A phenylalanine on a strand near the N-terminus of the target, a DUF7831 domain-containing protein, was the landmark of this site. A 65-residue minibinder started out with its third strand paired against that stretch of backbone. All the structures and binding effects described here were computed predictions, and none was measured.

Target sequence: MPVLFQHHIARRDLRRNIDVLYVFGDNVARYGDGGQAAEMRNEPNGIGVATKYLPSMSEDAFFTNDPAAVEAQNRIIDQDMKPLFDKVKQGGIVIIPAAGLGTERAELRLRSPETWNYLQDKISALIRTANMFDKETKQ

Starting binder: MKIHVVHHEDGFVVVAPKEKEEKVIELGYGDKLVTEESDVYDFLPEDWIGVSLTEEEKDKLLAAL

This is the structural model for those sequences.
């Protein structure tokens, strides 16, 4: 089943495609309507993957790159992505914003390059998982 | 691999296995294939195609596949 990277995701897309999971960059506190969350938060098929702690631009809102923080941040990403892996294993579609996750207000690549790399590896793993289950459903 | 239908704007994208591409073209929908120049998806996975269709076209294509 494909993982798709869509331009211009709107809330009506989520509502018209209730069987599709749409991913947005989120914060650990799970509130605010900045960035990608503006169109996807509070929809049953909108899945937030945290790339920062809070919706603000204060310094304590960002993920950081010290080893203990990276470990905790990676575990949060693992937990947030679990429904996505479950979805593709069931042959369902997952849609990720074409801009990526953590690429704008979260400044993830700048502020936590190790967590950024982990997130990219997890997205790659999701794609590989989806491809594996697609091949297993061939007749 | 299954064929999938995604609502997009006022129409649909039919997401199908790559091996269906020749049939889609034979049916006359080749100009509706989603490409990297499309503003729908940044890319499709290698084993998949997308076909951007109206509801009537979607129904006709699915019946023929």
């Amino acid at each position: 089943m494909p993982v798709l990277f869509q331009h211009h995701i709107a809330r009506r897309d989520l509502r018209r495609n209730i069987d599709v999971l749409y991913v947005f960059g989120d914060n650990v506190a799970r509130y605010g309507d900045g960035g990608q969350a503006a169109e996807m938060r509070n929809e049953p098929n909108g899945i937030g993957v945290a790339t920062k702690y809070l919706p603000s631009m204060s310094e304590d809102a960002f993920f950081t790159n010290d080893p203990a923080a990276v470990e905790a941040q990676n575990r949060i990403i693992d937990q947030d992505m679990k429904p996505l892996f479950d979805k593709v294993k069931q042959g369902g579609i997952v849609i990720i914003p074409a801009a990526g996750l953590g690429t704008e207000r979260a400044e993830l690549r700048l502020r936590s390059p190790e967590t950024w790399n982990y997130l990219q590896d997890k997205i790659s793993a999701l794609i590989r998982t989806a491809n594996m289950f697609d091949k297993e459903t061939k007749q | 691999m299954k064929i999938h239908v995604v609502h997009h704007e006022d129409g649909f994208v039919v997401v199908a296995p790559k091996e269906k591409e020749e049939k889609v073209i034979e049916l006359g929908y080749g100009d509706k294939l989603v490409t990297e120049e499309s503003d729908v998806y940044d890319f499709l996975p290698e084993d998949w195609i997308g076909v951007s269709l109206t509801e009537e076209e979607k129904d006709k294509l699915l019946a023929a596949l």

Each candidate was made from the parent, meaning the best design up to that point, and was compared with it.

## Candidate 1: Leu44Phe

Binder Leu44, in the loop after the third strand, only grazed target Leu4. Per the model, binding after Leu44Phe moved neither up nor down, and the parent was kept. The ring made fuller contact with target Leu4, while binder Met1 left target Lys138. Extra hydrophobic bulk here apparently brought no net benefit.

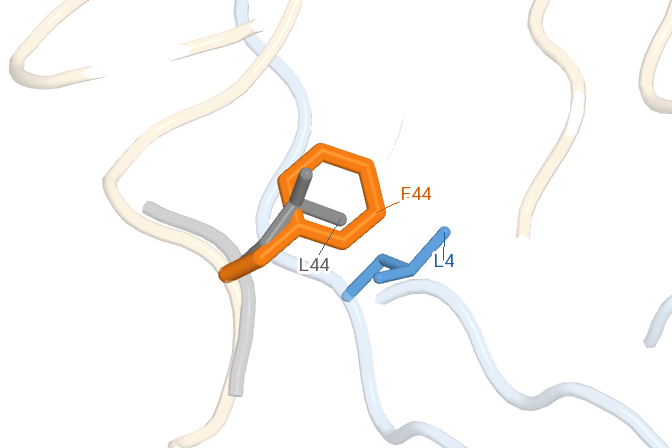
Leu44Phe is shown beside target Leu4, with the old side chain in gray, the new one in orange and the target in blue. Here and below, any dashes link polar atoms that lie close in one sampled model; some don't hold up in repeat predictions, and the text doesn't count them.

## Candidate 2: Tyr41Asn

In the binder's third strand, Tyr41 lay against target Leu4, Phe5 and Gln6. Tyr41Asn was predicted to preserve affinity and was not carried forward. Asn41 paired with the backbone of target Phe5 and hydrogen-bonded to target His7. Binder Val40 and Asp42 lost their backbone pairing, while binder Asp39 engaged target His7 and His8. The rearranged hydrogen bonds may have compensated for the missing ring.

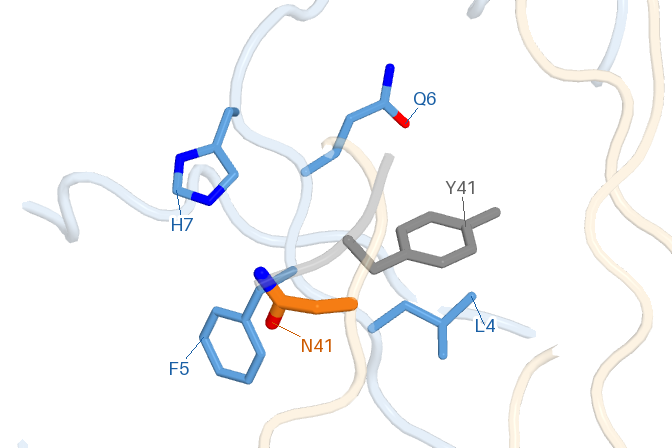
Tyr41Asn is shown with target Leu4, Phe5, Gln6 and His7.

## Candidate 3: Phe43Met

Binder Phe43, just past the third strand, rested on target Phe5. In the model, Phe43Met behaved as a binder equivalent to the parent, which stayed in place. Methionine reached the same target ring, suggesting that a contact between aromatic rings offered nothing that a flexible hydrophobic chain could not.

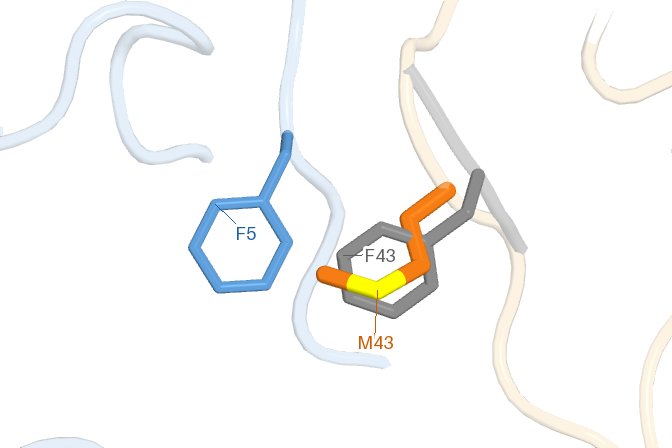
Phe43Met is shown next to target Phe5.

## Candidate 4: His7Pro

His7, in the binder's first strand, leaned on target Arg16 and used its backbone to hydrogen-bond to target Asn17. From what the model said, His7Pro likely diminished binding, so it was dropped. The complex could not be placed reliably, leaving no new contacts to interpret. Proline lacks an amide hydrogen and restricts the backbone, so it may have disrupted both the strand and its hydrogen bonding.

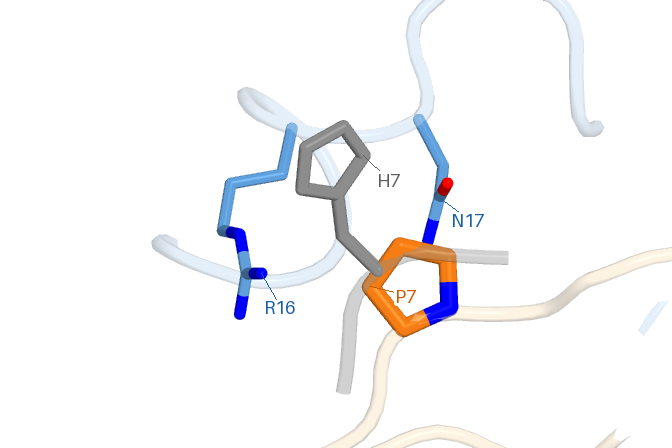
His7Pro is shown with target Arg16 and Asn17.

## Candidate 5: Val40Leu

Binder Val40, in the third strand, paired backbone to backbone with target His7. For Val40Leu, predicted binding probably persisted unchanged, and valine stayed. Leucine kept the pairing and reached target Gln6, while binder Val15 met target Pro2. The added contacts seem to have been worth little in this arrangement.

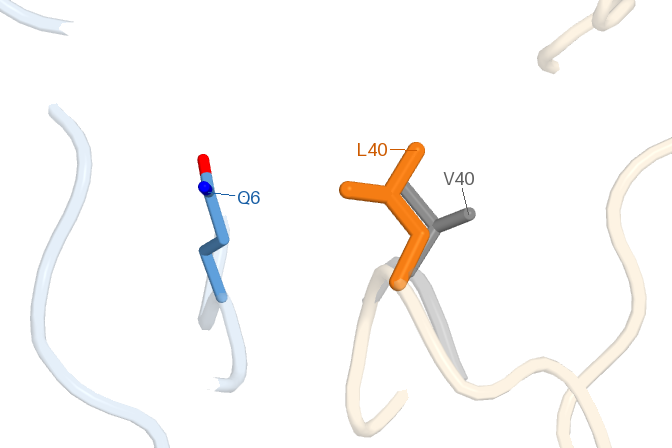
Val40Leu is shown beside target Gln6.

## Candidate 6: His4Lys

His4, in the binder's first strand, sat against target Met1 and Ile93. Per the model, His4Lys moved binding in neither direction, so the parent remained. Lysine touched the same residues. Its methylene chain could plausibly cover this nonpolar patch about as well as the histidine ring had.

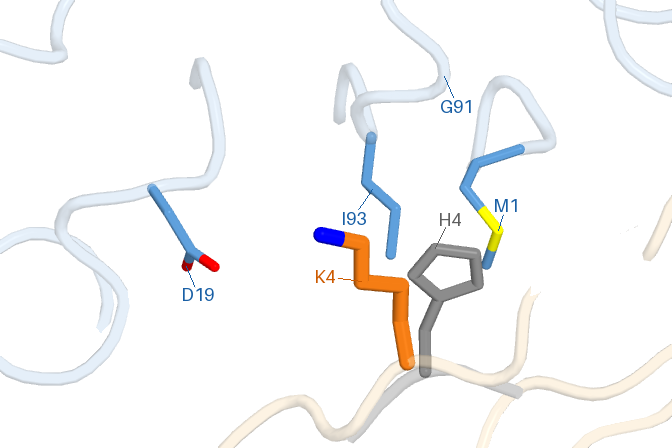
His4Lys is shown with target Met1, Asp19, Gly91 and Ile93.

## Candidate 7: Phe43Ala

The binder's loop residue Phe43 still lay on target Phe5. Phe43Ala was predicted to enhance affinity and became the parent. Alanine had no persistent target contact, but binder Val15 and Leu44 settled against target Pro2 and Leu4, respectively. Binder Asp42 exchanged its packing against target His7 and Ala98 for a hydrogen bond to that histidine. Since methionine had been neutral, a reasonable inference is that a bulky side chain here kept neighboring residues from seating well.

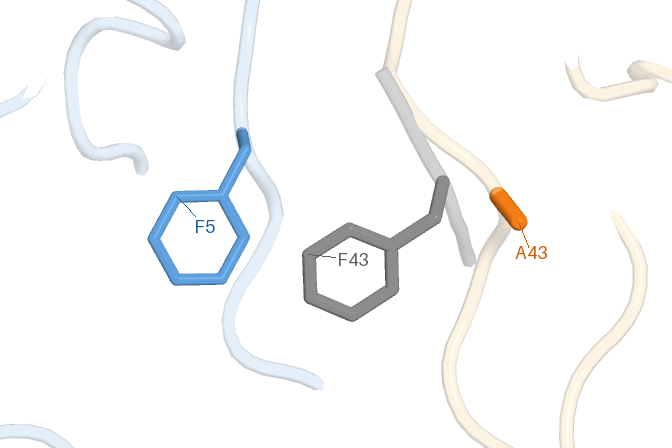
Phe43Ala is shown next to target Phe5.

## Candidate 8: Val40Ile

Binder Val40 held target His7 through the backbone alone. Val40Ile behaved as an improved binder in the model and was carried forward. Isoleucine kept that pairing. Elsewhere, binder His7 met target Asn17 and binder Asp39 hydrogen-bonded to target His8, though binder Leu44 eased off target Leu4. Isoleucine adds bulk while keeping the beta branching that suits strands, which may explain why it helped where leucine had not.

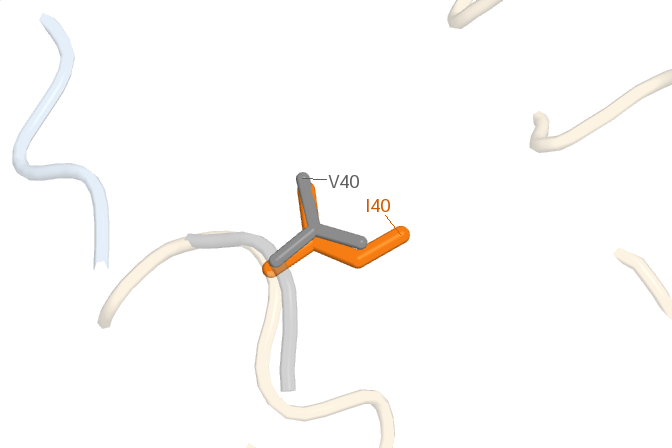
Val40Ile is shown with no target residue near enough to be drawn.

## Candidate 9: Pro45Leu

Binder Pro45, in the loop between the third and fourth strands, contacted target Met1. The model indicated that Pro45Leu likely diminished binding, and proline was retained. Leucine only brushed target Val3, and binder Tyr41 and Asp42 both stopped packing against target Phe5. Proline's rigidity may have held the loop in a shape that supported the adjoining strand.

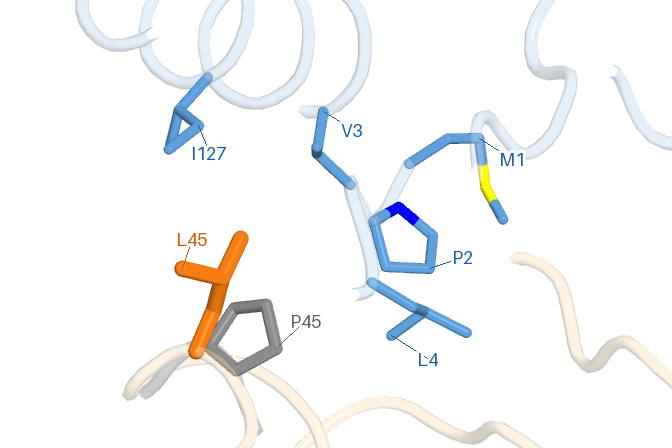
Pro45Leu is shown with target Met1, Pro2, Val3, Leu4 and Ile127.

## Candidate 10: Trp48Met

Trp48, in the binder's fourth strand, covered target Met1 and hydrogen-bonded to its backbone. For Trp48Met, modelled binding probably deteriorated, so the mutation was discarded. Methionine still touched target Met1 but made no hydrogen bond. New contacts from binder Met1 to target Met1 and from the binder Glu9 backbone to target Arg12 did not make up the difference. The indole probably mattered because it combined a broad surface with a hydrogen-bond donor.

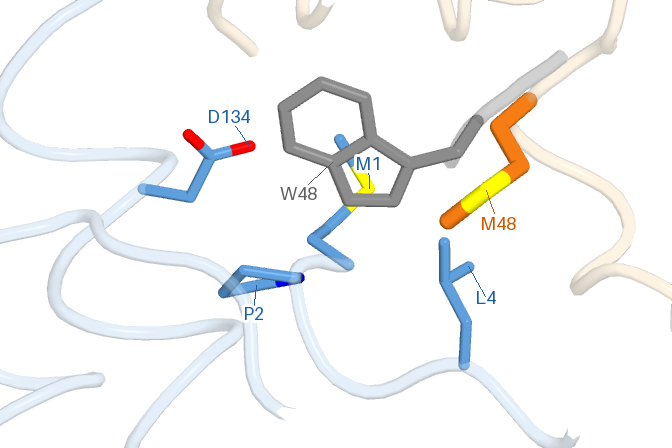
Trp48Met is shown with target Met1, Pro2, Leu4 and Asp134.

## Candidate 11: Leu44Ile

In this parent, the binder's loop residue Leu44 made only glancing contact with target Leu4. Per the model, binding after Leu44Ile neither rose nor fell, and leucine stayed. Isoleucine found no lasting partner on the target. As with phenylalanine earlier, reshaping the hydrophobic side chain here seemed to matter little.

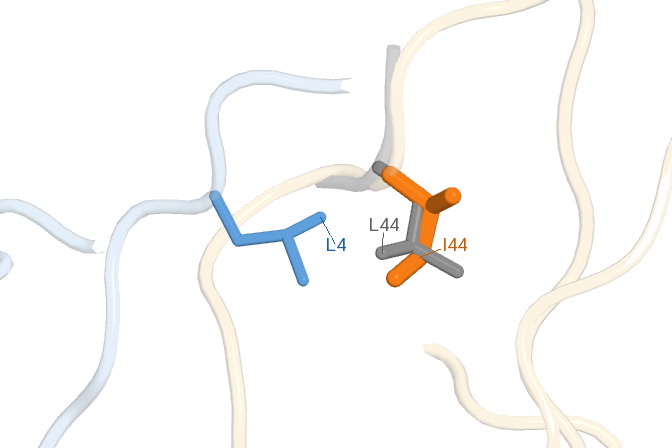
Leu44Ile is shown beside target Leu4.

## Candidate 12: Asp47Leu

Binder Asp47, in the loop before the fourth strand, was just within reach of target Lys135. Asp47Leu was predicted to enhance affinity and became the parent. Leucine itself only skimmed target Asn131 and Lys135, but the binder shifted on the target. Binder Asp39 replaced Ile40 as the backbone partner of target His7, and binder Tyr41 left target Leu4 and Gln6. Binder His4 gained contact with target Pro2, and binder Val15 with target Leu4.

Removing a negative charge near the helix bearing target Asp134 may have allowed this new strand register. Leucine's own faint contacts did not explain the gain.

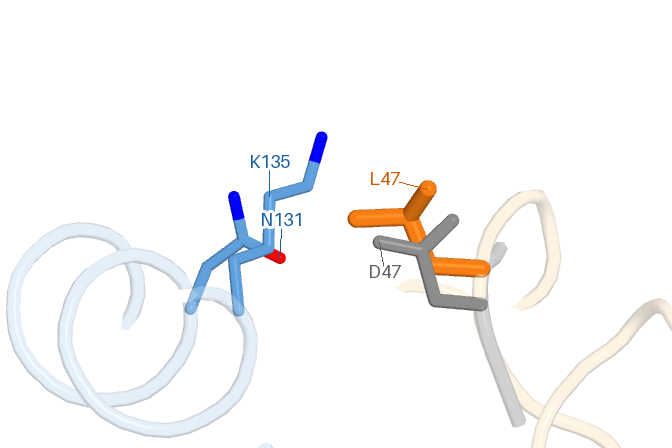
Asp47Leu is shown with target Asn131 and Lys135.

## Candidate 13: His8Gln

Binder His8, in the loop after the first strand, lightly touched target Gln6 and Arg16. In the model, His8Gln behaved as a compromised binder and was set aside. Glutamine grazed those residues and target Asn17. Binder Glu9 traded its backbone hydrogen bond to target Arg16 for a salt bridge with target Arg12. Binder His7 lost its packing against target Asn17, and binder Asp39 touched target His8 without its former hydrogen bond. The histidine may have served mainly to position its neighbors.

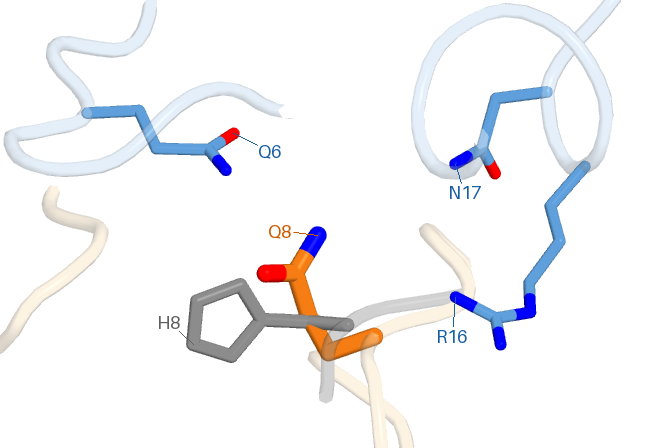
His8Gln is shown with target Gln6, Arg16 and Asn17.

## Candidate 14: Ile40Leu

In the shifted third strand, binder Ile40 lay against target Leu4 and Gln6. From what the model said, Ile40Leu likely diminished binding by a large margin, and isoleucine stayed. The binder slid back toward its earlier register, with Leu40 pairing with target His7 and binder Asp42 with target Phe5. Binder His4 and Val15 lost their respective contacts with target Pro2 and Leu4.

Leucine had been harmless here in the starting design, when this position bound through its backbone. Once the side chain was packed against the target, its branching apparently mattered much more.

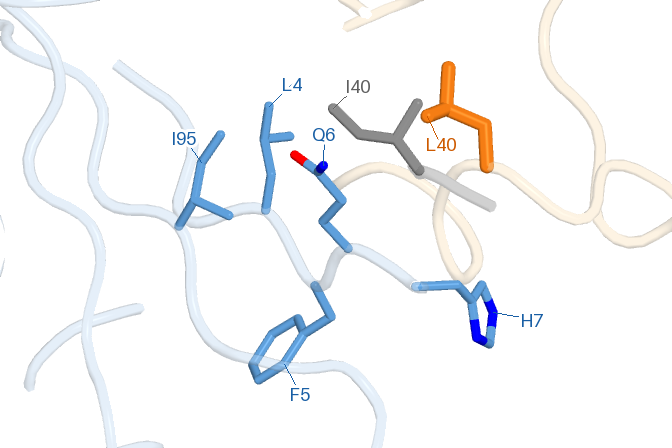
Ile40Leu is shown with target Leu4, Phe5, Gln6, His7 and Ile95.

## Candidate 15: Glu36His

Binder Glu36, in the loop before the third strand, had only marginal contact with target His7. For Glu36His, predicted binding probably deteriorated sharply, so the parent was kept. Histidine made no stable target contact, and the binder moved so that its Ile40 again replaced Asp39 opposite target His7. The contacts of binder His4 with target Pro2 and binder Val15 with target Leu4 disappeared. Losing the newer register may account for the drop, but the contacts did not show why this mutation caused the move.

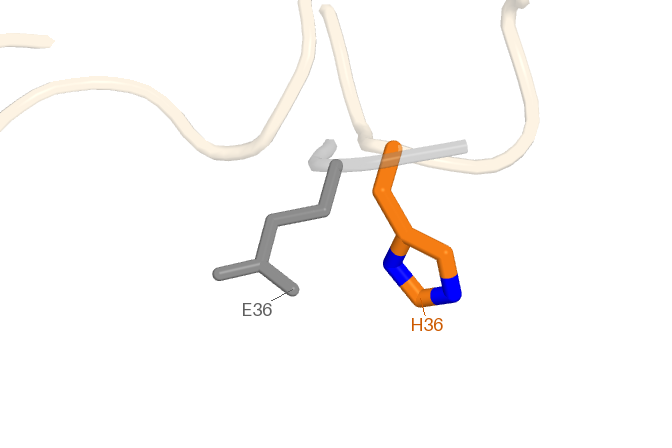
Glu36His is shown with no target residue close enough to appear.

## Candidate 16: Val15Ile/Leu44Asn

Val15, in the binder's second strand, contacted target Pro2 and Leu4, while the binder's loop residue Leu44 now rested on target Ile127 and Asn131. Per the model, binding after Val15Ile/Leu44Asn moved upward, and both mutations were carried forward.

Ile15 kept the same partners, and Asn44 retained only target Asn131. Binder Met1 gained contact with target Asp134, and binder Leu47 with target Asn131. Isoleucine may have filled the nonpolar patch better, and asparagine may have suited its polar neighbor, but neither was tested alone, so the credit could not be assigned.

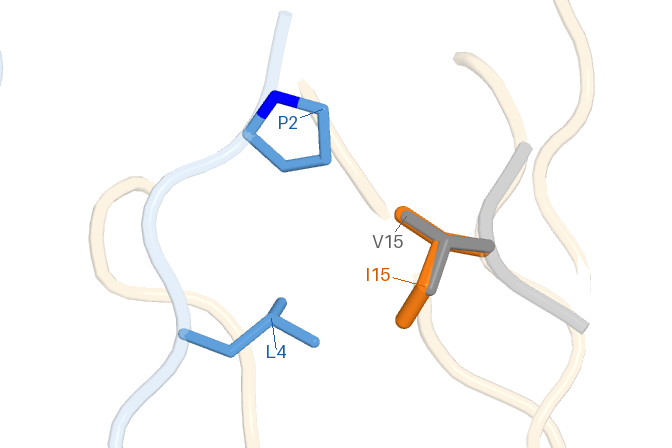
Val15Ile is shown with target Pro2 and Leu4.

## Candidate 17: Asp42Ile

Asp42, in the binder's third strand, scarcely reached target Val3 and Leu4. Asp42Ile was predicted to enhance affinity and became the parent. Isoleucine packed against target Leu4, and binder Asn44 formed hydrogen bonds to target Asn131 and the backbone of target Met1 and Val3. Binder His7 lost its packing against target Asn17. Replacing a charge beside hydrophobic residues with a nonpolar, strand-favoring side chain probably helped seat both the strand and the following loop.

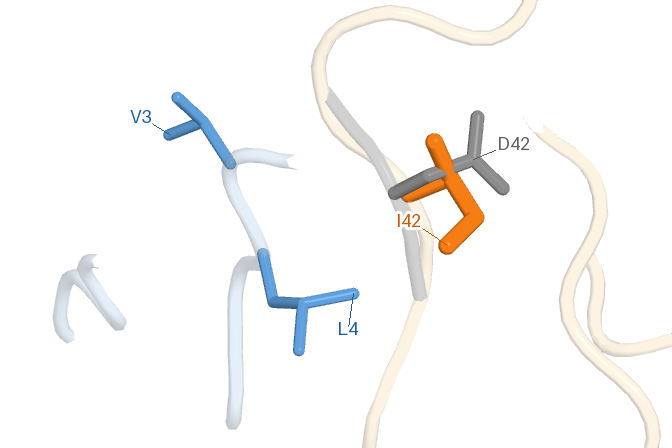
Asp42Ile is shown with target Val3 and Leu4.

## Candidate 18: Leu47Asn

The binder's loop residue Leu47 by now lay against target Asn131 and Asp134. In the model, Leu47Asn behaved as a binder equivalent to the parent and was not adopted. Asparagine hydrogen-bonded to both residues and still packed against target Asp134, while binder His7 regained its packing against target Asn17. Polar and nonpolar side chains thus served alike, consistent with the idea that the original aspartate's charge had been the liability.

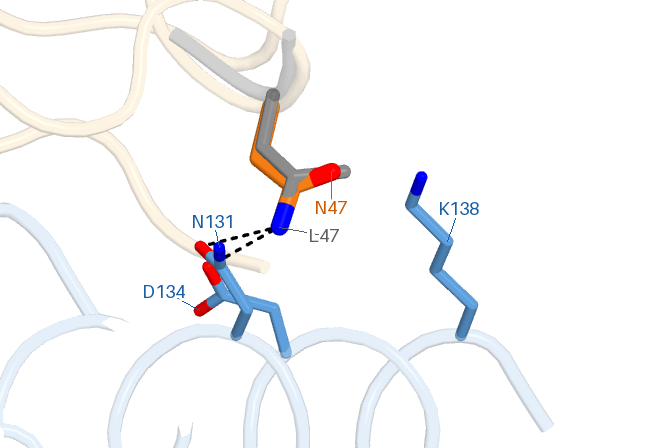
Leu47Asn is shown with target Asn131, Asp134 and Lys138.

## Candidate 19: Tyr41Arg

Binder Tyr41, in the third strand, paired with the backbone of target Phe5 and also packed against that residue. The model suggested that Tyr41Arg likely had no effect on binding, and tyrosine stayed. Arginine preserved both interactions. Together with the neutral asparagine result in an earlier parent, this pointed to a position where the backbone mattered more than the side chain.

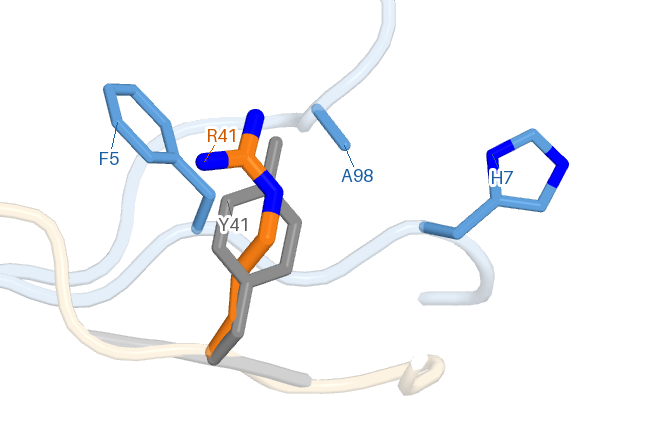
Tyr41Arg is shown with target Phe5, His7 and Ala98.

## The best design and what the target favored

Candidate 17 was the best design overall, with predicted binding far better than the starting design's and a confidently modelled interface. It carried Val15Ile/Val40Ile/Asp42Ile/Phe43Ala/Leu44Asn/Asp47Leu.

Final binder: MKIHVVHHEDGFVVIAPKEKEEKVIELGYGDKLVTEESDIYIANPELWIGVSLTEEEKDKLLAAL

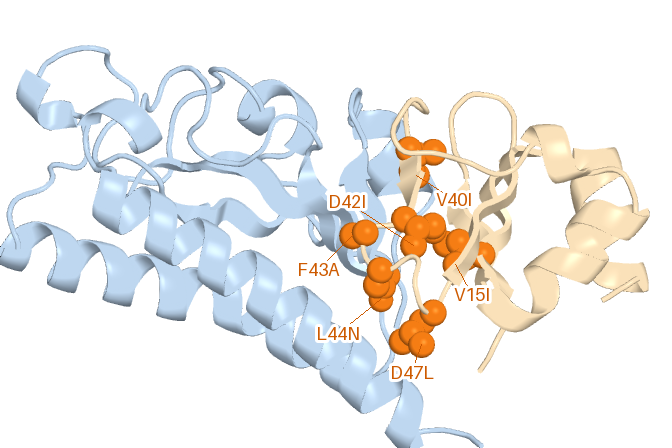
The whole final complex is shown with the target in pale blue, the binder in pale orange and the side chains that differ from the start as orange spheres.

The predictions favored a binder that paired along the target's N-terminal strand, with the backbones of binder Asp39, Tyr41 and Ala43 bonded to target His7, Phe5 and Val3, respectively. Beta-branched hydrophobic residues at binder positions 40 and 42 covered target Leu4, joined by binder Ile15, whose individual benefit was not isolated. Binder position 43 did best when small, with alanine finally fitting against target Val3, Phe5 and Ile127, while position 41 tolerated quite different side chains.

Near the target's N-terminus and adjacent helix, the favored binder kept Pro45 and Trp48, offered hydrogen bonds from Asn44, and had an uncharged residue at position 47. At the other end, it kept its own His7 and His8 near target Arg16 and Asn17.

The predictions argued against proline at binder position 7, glutamine at 8, aspartate at 42 or 47, bulk at 43, leucine at 45 and methionine at 48. The largest predicted losses came from Ile40Leu and Glu36His, both of which sent the binder back toward its earlier strand register.